The target is a DUF4019 domain-containing protein from Hyphobacterium, or possibly one domain of it: MRKFLSALIFWSFLLFSPHADAGQDEMATDAEVREAYDVFLDWLNAYQSEDYHQQWQLTDRRIRTWWPRQRWTDFMQASRRHTGELTSLEVLQAGPIEAETLPCTERGHCYRRGVRYVFLMFRTSYSGVEGELTEYVAMADSGGGWRFGGGNILNRPLGETSVIMTRTDESRYRHSFSQ

The starting design is a minibinder of 67 residues: GITLREYNLDVAEDVKEIIERIKRELAQAEKDADGGDPEDIAYIEQLKQDIETLKAAYDELIEKANQ

The two are predicted to dock like this:
Amino acid sequence: MRKFLSALIFWSFLLFSPHADAGQDEMATDAEVREAYDVFLDWLNAYQSEDYHQQWQLTDRRIRTWWPRQRWTDFMQASRRHTGELTSLEVLQAGPIEAETLPCTERGHCYRRGVRYVFLMFRTSYSGVEGELTEYVAMADSGGGWRFGGGNILNRPLGETSVIMTRTDESRYRHSFSQ
Amino acid sequence: GITLREYNLDVAEDVKEIIERIKRELAQAEKDADGGDPEDIAYIEQLKQDIETLKAAYDELIEKANQ
């Protein structure tokens, strides 16, 4: 009788926890945004150095189930051959974002609810491509640390999404990374 | 450097060549398969999935080039 009452109280507490409504309770802190950004820089440096094995290791498991490793390497090599080197990168936005606010692909692939994301947006230039690009990334924490979770970077969608960039104030996040 | 459109089309052409290589690998795997062997079936399914993944990437590159 006491064990059942204790289990019911505990279970009821879990059901009414702020975690059930909890995009805000689960959102990345400023320190975690910086950590996610640092992992993204490692991912991008691996790509730039043609270390596609390391780049793959920094990529979230969901993307890994979509991309066979050899096909990821083939695709990254094709991209890297034509971009040349990254010559500039400016952070325009950085901050936590809820999966539900990120769009799904036309094929119905969406960012996963219950995964924490950090949104990063950049202005970039590459030696092989004329002009500047606006690029973005969703870094994911699926329980093993921050990993590349998708975005529109290297001038293409990688992973599951296109991000519609209409509601985030660029100036609000730029100072989160300024030294 | 090349324009963004030219870049997308150049990468798309490279991806198309990879897809055609995999299609040839698939045709050979289907010809060689023992019809009930689970390893042959799994390999054929993997090659089909690889083609679909790369086709999606190709289509996105072409769509981007036309924007």

The site includes target residues in helices (W66, R71, D74, F75, A78, S79, R81, H82 and T83), in strands (Y126, L133 and N152) and in loops (among them W67, R107, S127 to E130 and N155). The binder meets it with two helices and a short N-terminal loop. All structures and binding outcomes here come from computation, and none has been measured. Each trial makes one mutation in the incumbent, the best design so far, and is compared with it.

What does T3->K do in the binder's N-terminal loop? Predicted affinity falls, and the starting design remains the incumbent. T3 only grazes the target's E130, and although a lysine might be expected to pair with that glutamate, the variant cannot be placed reliably on the target. So light an original contact does not explain the loss.

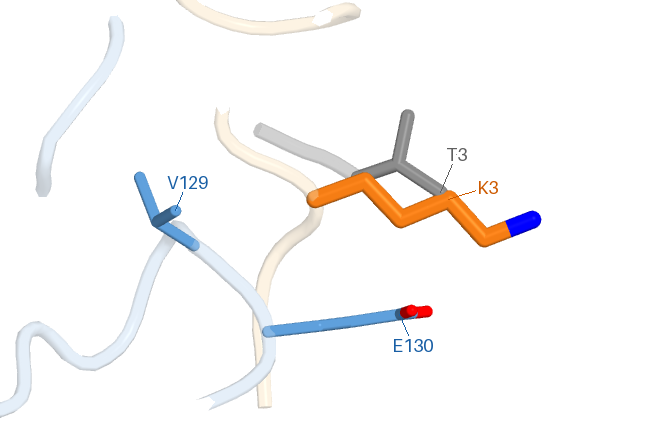
T3->K near target V129 and E130, overlaid on the earlier design's pose, with the old side chain gray, the new one orange and target residues blue. In every panel, a dashed line is a polar contact in that particular model; the text follows the consensus of the predictions, so the two can differ.

How does L54->F fare in the binder's second helix? It brings a large predicted gain and becomes the new incumbent. The leucine rests against the target's W67, whereas the phenylalanine also reaches R71 and F75 as the binder settles into an adjusted position. A broad, flat ring probably suits this spot because it can lie against both aromatic side chains and the long arm of the arginine.

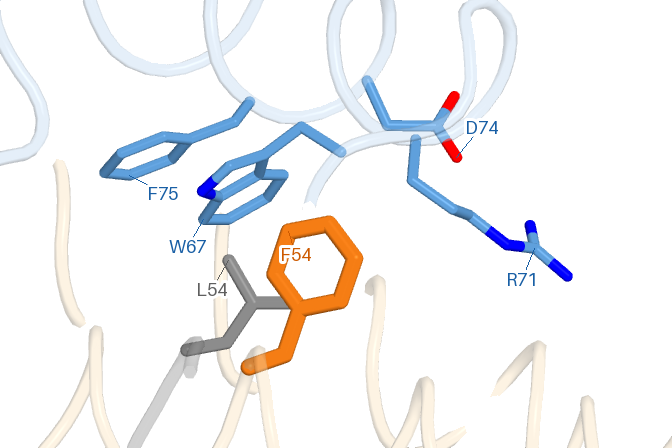
L54->F with target W67, R71, D74 and F75.

What happens at the same binder position with F54->G? Predicted affinity falls steeply, so F54 stays. Glycine has no side chain to offer the target's W67, R71 and F75, and no dependable model of the complex emerges. The mutation probably leaves a hole in the interface and also loosens the helix, since glycine makes the backbone more flexible.

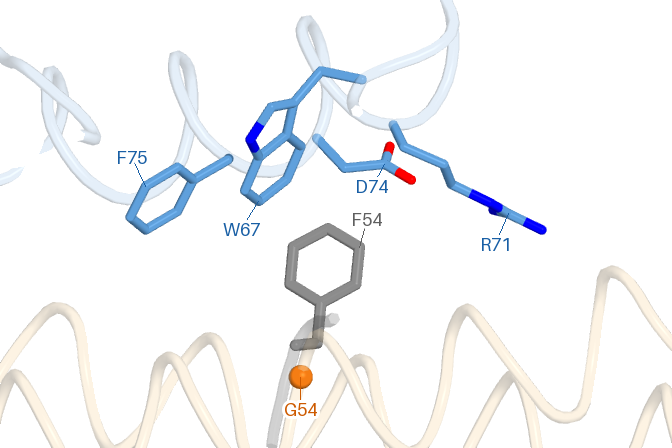
F54->G with target W67, R71, D74 and F75, overlaid on the earlier design's pose.

And A57->G, about a turn farther along that helix? The result is a predicted loss, and the alanine is kept. Its methyl group touches the target's F75, while the glycine makes no consistent contact. The binder moves, and its F54 picks up a contact with target D74, but this does not make up the difference. Even a methyl seems useful here, for covering the aromatic ring, steadying the helix or both.

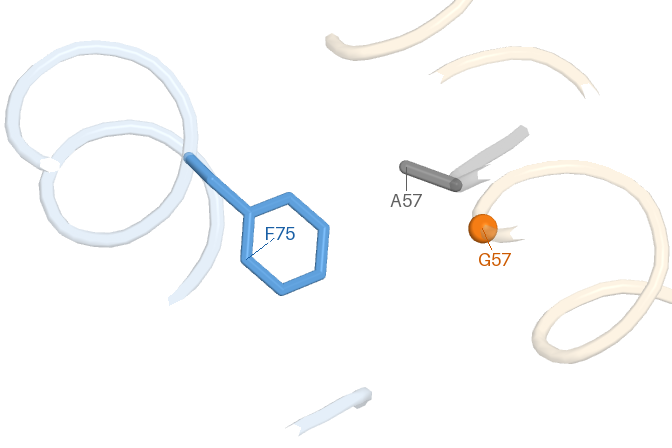
A57->G beside target F75.

What follows from Y7->S in the binder's first helix? The predicted loss is large, and the mutation is dropped. In the incumbent, Y7 lies against the target's H82, T83, V129 and L154 and forms a hydrogen bond with the backbone of S79. With serine, the binder's placement becomes uncertain. Serine keeps a hydroxyl, but it is presumably too short to bridge the target's helix and neighboring loops as the tyrosine does.

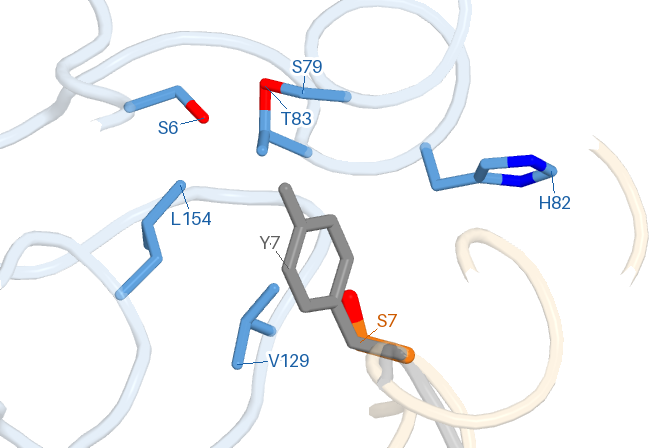
Y7->S among target S79, H82, T83, V129 and L154, overlaid on the earlier design's pose.

How does the binder's second helix respond to D50->I? Predicted affinity drops sharply, leaving the incumbent unchanged. D50 sits against the target's R71 and forms a salt bridge with it, and the isoleucine variant yields no trustworthy bound structure. Isoleucine could in principle touch the arginine's carbon chain, but it cannot pair with its positive tip, which suggests that charge matters at this position.

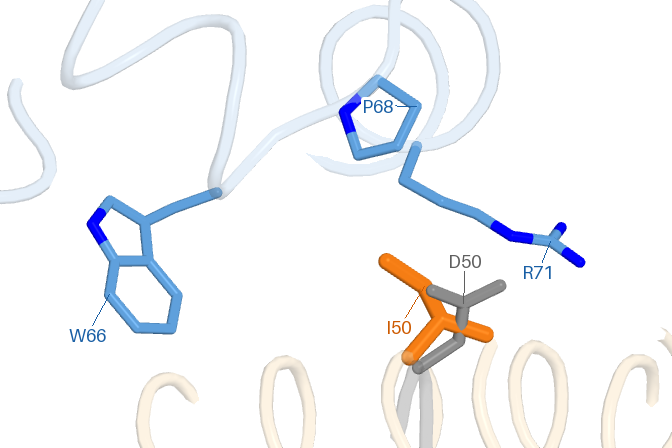
D50->I with target W66, P68 and R71, overlaid on the earlier design's pose.

What is the effect of F54->Y, which adds a hydroxyl to the binder's ring? This trial ends in a large predicted loss, and phenylalanine is retained. The tyrosine keeps the contacts with target W67, R71 and F75 and adds hydrogen bonds to the backbone of R71 and F75. Elsewhere, binder T53 gains a hydrogen bond to the backbone of target W66, binder A57 reaches W67, and binder R21 no longer sits near the like-charged R71.

These changes look favorable, so the contacts do not account for the outcome. One possibility is that burying the hydroxyl costs more than its hydrogen bonds repay. Taken together, the leucine, phenylalanine, glycine and tyrosine versions suggest a spot that prefers a large, wholly nonpolar side chain.

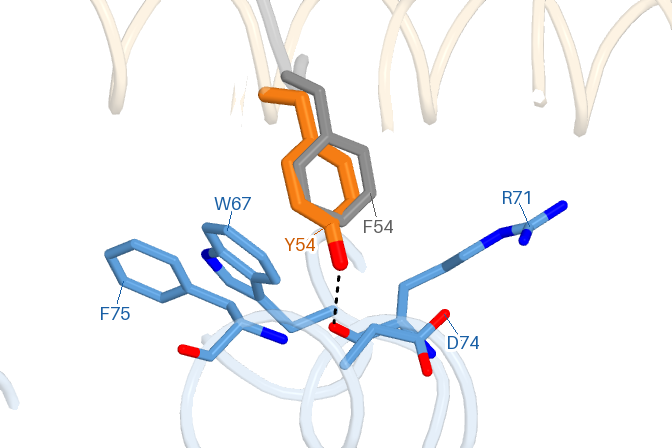
F54->Y with target W67, R71, D74 and F75.

Where does Y7->N leave the binder? Predicted affinity falls a long way, and Y7 is kept. The tyrosine's hydrogen bond to target S79 and its fit against H82, T83, V129 and L154 give way to a complex that cannot be modelled with confidence. Asparagine, like serine, can form hydrogen bonds but lacks the ring, so the likely requirement is reach and surface area that a small polar residue cannot supply.

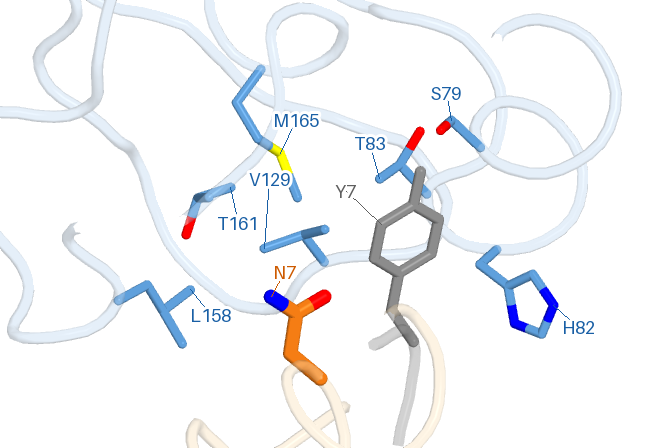
Y7->N with target residues including S79, H82, T83 and V129.

What about E25->S, farther along the binder's first helix? It produces a large predicted loss and is not carried forward. In the incumbent, E25 forms a salt bridge with the target's R71, the same arginine that binder D50 engages from the other helix. The serine variant has no well-defined position on the target. Being short and neutral, serine probably can neither reach the arginine nor balance its charge.

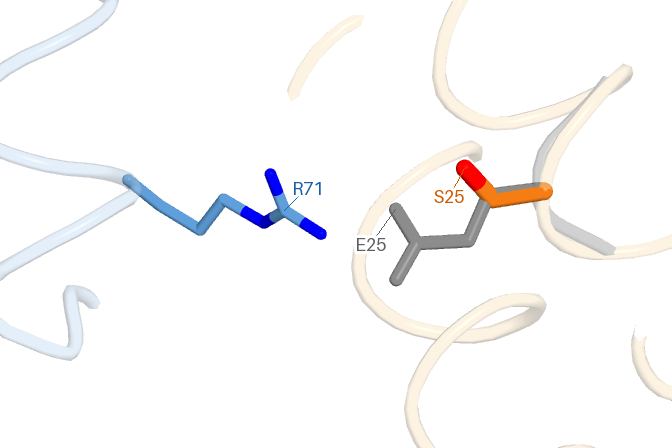
E25->S near target R71, overlaid on the earlier design's pose.

What comes of V15->E in the middle of that helix? Predicted affinity falls heavily, so the valine stays. V15 makes a nonpolar contact with the target's F75, and with glutamate the prediction settles on no reliable arrangement. A carboxylate pressed against a phenyl ring would give up water without finding a positive partner, a plausible reason for the loss.

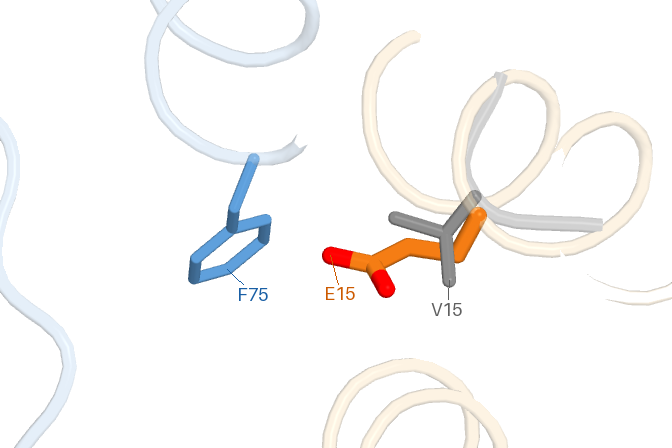
V15->E beside target F75, overlaid on the earlier design's pose.

How does the neighboring binder mutation D14->Y turn out? A large predicted loss follows, and the incumbent stands. D14 touches the target's A78, forms a salt bridge with R81 and shares a hydrogen bond with H82. The variant is modelled in a different arrangement altogether, with Y14 against target P103, F119 and Y136. These new contacts come with a relocated binder, and the inference is that the small acid helps hold it at the original site.

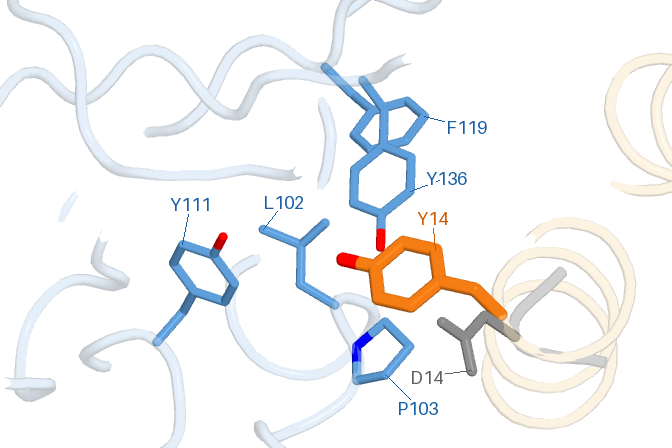
D14->Y among target L102, P103, Y111, F119 and Y136, with the old binder overlaid on the new pose.

What does D50->E do, lengthening a binder side chain by one carbon? Predicted affinity is essentially unchanged, and D50 remains in the incumbent. Glutamate lies against the target's R71 and forms a salt bridge with it, just as aspartate does. Set beside the isoleucine result, this suggests that the negative charge matters more than the exact length of the side chain.

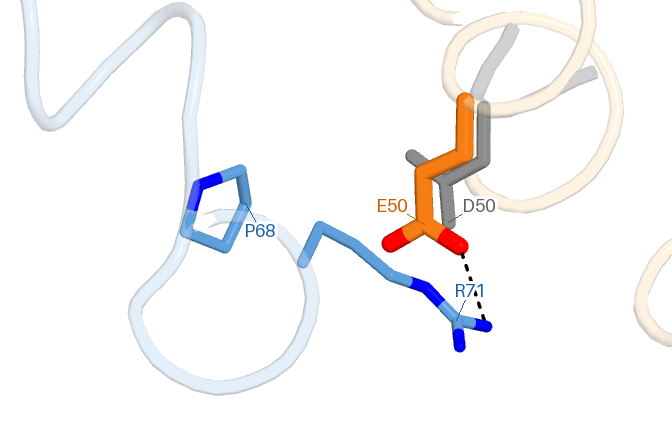
D50->E with target P68 and R71.

Back in the binder's N-terminal loop, what is the outcome of I2->Q? Predicted affinity falls, and isoleucine is retained. Both residues make backbone-to-backbone hydrogen bonds with the target's G128 and E130, so the contacts leave the difference unexplained. Isoleucine's branched side chain may favor the extended backbone shape that such pairing needs, but that is conjecture.

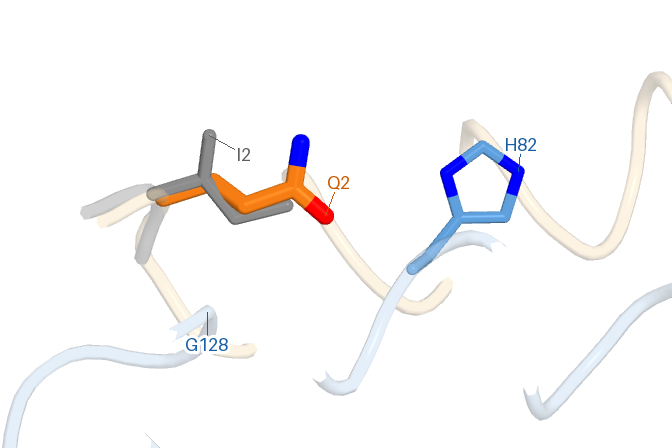
I2->Q with target H82 and G128.

How does E25->L fare in the binder's first helix? The mutation is set aside after a large predicted loss. Leucine cannot form the glutamate's salt bridge with target R71, and the variant has no convincing bound position. Leucine is larger than serine and well suited to helices, yet both do badly, which points to the missing charge as the shared cause.

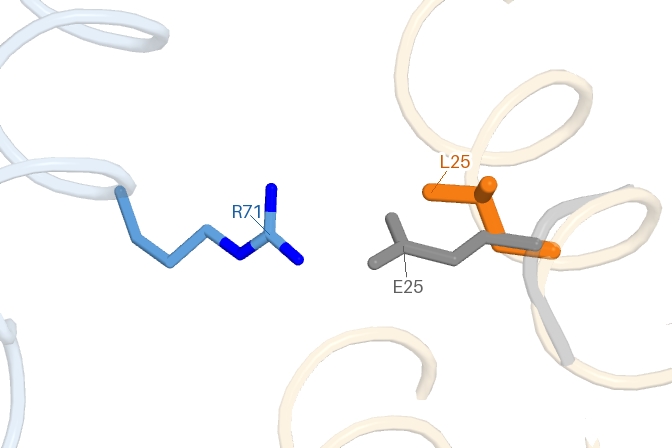
E25->L near target R71, overlaid on the earlier design's pose.

What results from A56->P in the binder's second helix? There is a predicted loss, so A56 stays. Alanine and proline each only brush the target's R107, leaving little difference in contacts to explain it. The cost more likely lies within the binder, since proline lacks the backbone hydrogen that a helix uses for hydrogen bonding and tends to kink it.

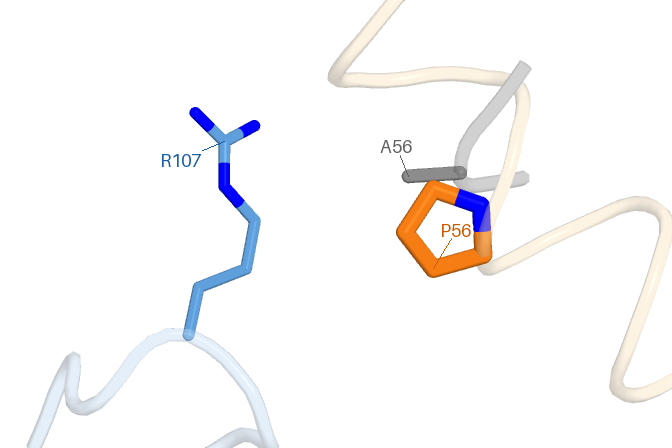
A56->P near target R107.

What happens with G1->K at the binder's N-terminus? Predicted affinity rises, and this variant takes over as the incumbent, with F54 still in place. Glycine only skims the target's S127, G128 and E130, while lysine lies against them and V129 as well. Its long side chain probably helps by covering more of this loop. The positive charge may also suit E130, although no salt bridge is modelled.

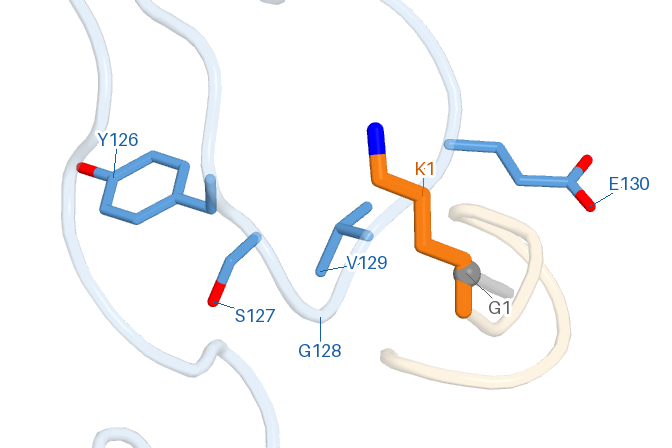
G1->K along target Y126, S127, G128, V129 and E130.

And I22->S, in the binder's first helix? Predicted affinity falls by a wide margin, and I22 is kept. Isoleucine leans against the target's R71, whereas serine keeps no regular contact with the target and the binder's position changes. Binder R21 is no longer close to R71, but any relief of repulsion is outweighed. The arginine appears to need nonpolar support along its length as well as acids at its tip.

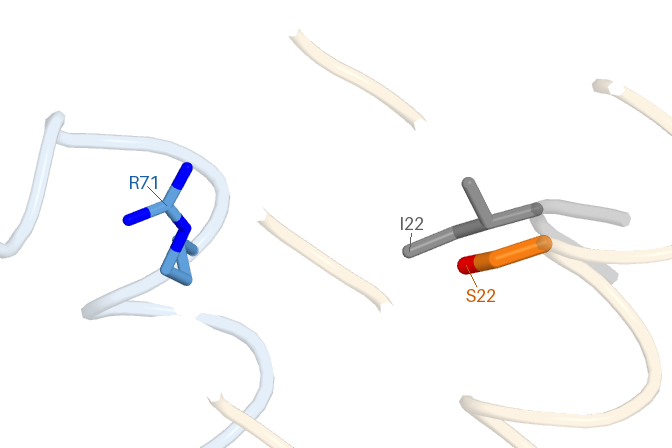
I22->S beside target R71.

The best design overall carries L54->F and G1->K. It shows a large predicted gain over the starting design, and its interface is modelled with confidence: KITLREYNLDVAEDVKEIIERIKRELAQAEKDADGGDPEDIAYIEQLKQDIETFKAAYDELIEKANQ

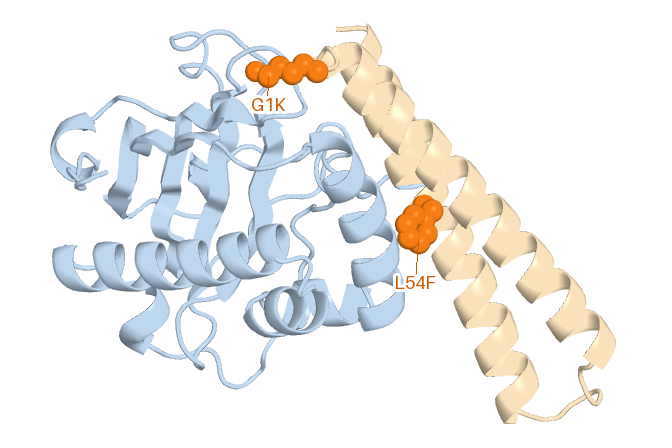
The whole final complex, with the target pale blue, the binder pale orange and the side chains that differ from the start as orange spheres.

For this target, the predictions favor a binder that covers the W67, R71 and F75 patch with nonpolar side chains. Phenylalanine is the best of the residues tried at binder position 54, supported by valine at 15 and alanine at 57. They also favor surrounding the target's R71 with glutamate at binder position 25, either acid at 50 and a nonpolar residue such as isoleucine at 22.

Farther along the site, the preferred binder residues are aspartate at 14, facing the target's R81 and H82, and tyrosine at 7, reaching S79, H82, T83 and V129. Against the target's S127 to E130 loop, the models favor lysine at binder position 1 and isoleucine at 2. Binder L4, D10, V11, I18, R21, T53 and K64 also touch the target, but no trial tests their contribution.

The predictions argue against neutral replacements for the binder's acids at 14, 25 and 50, small polar residues at 7 or 22, an acid at 15, lysine at 3, and glycine or proline at the second-helix positions tried. They also disfavor tyrosine at 54 despite its extra hydrogen bonds, so a longer list of contacts need not mean higher predicted affinity.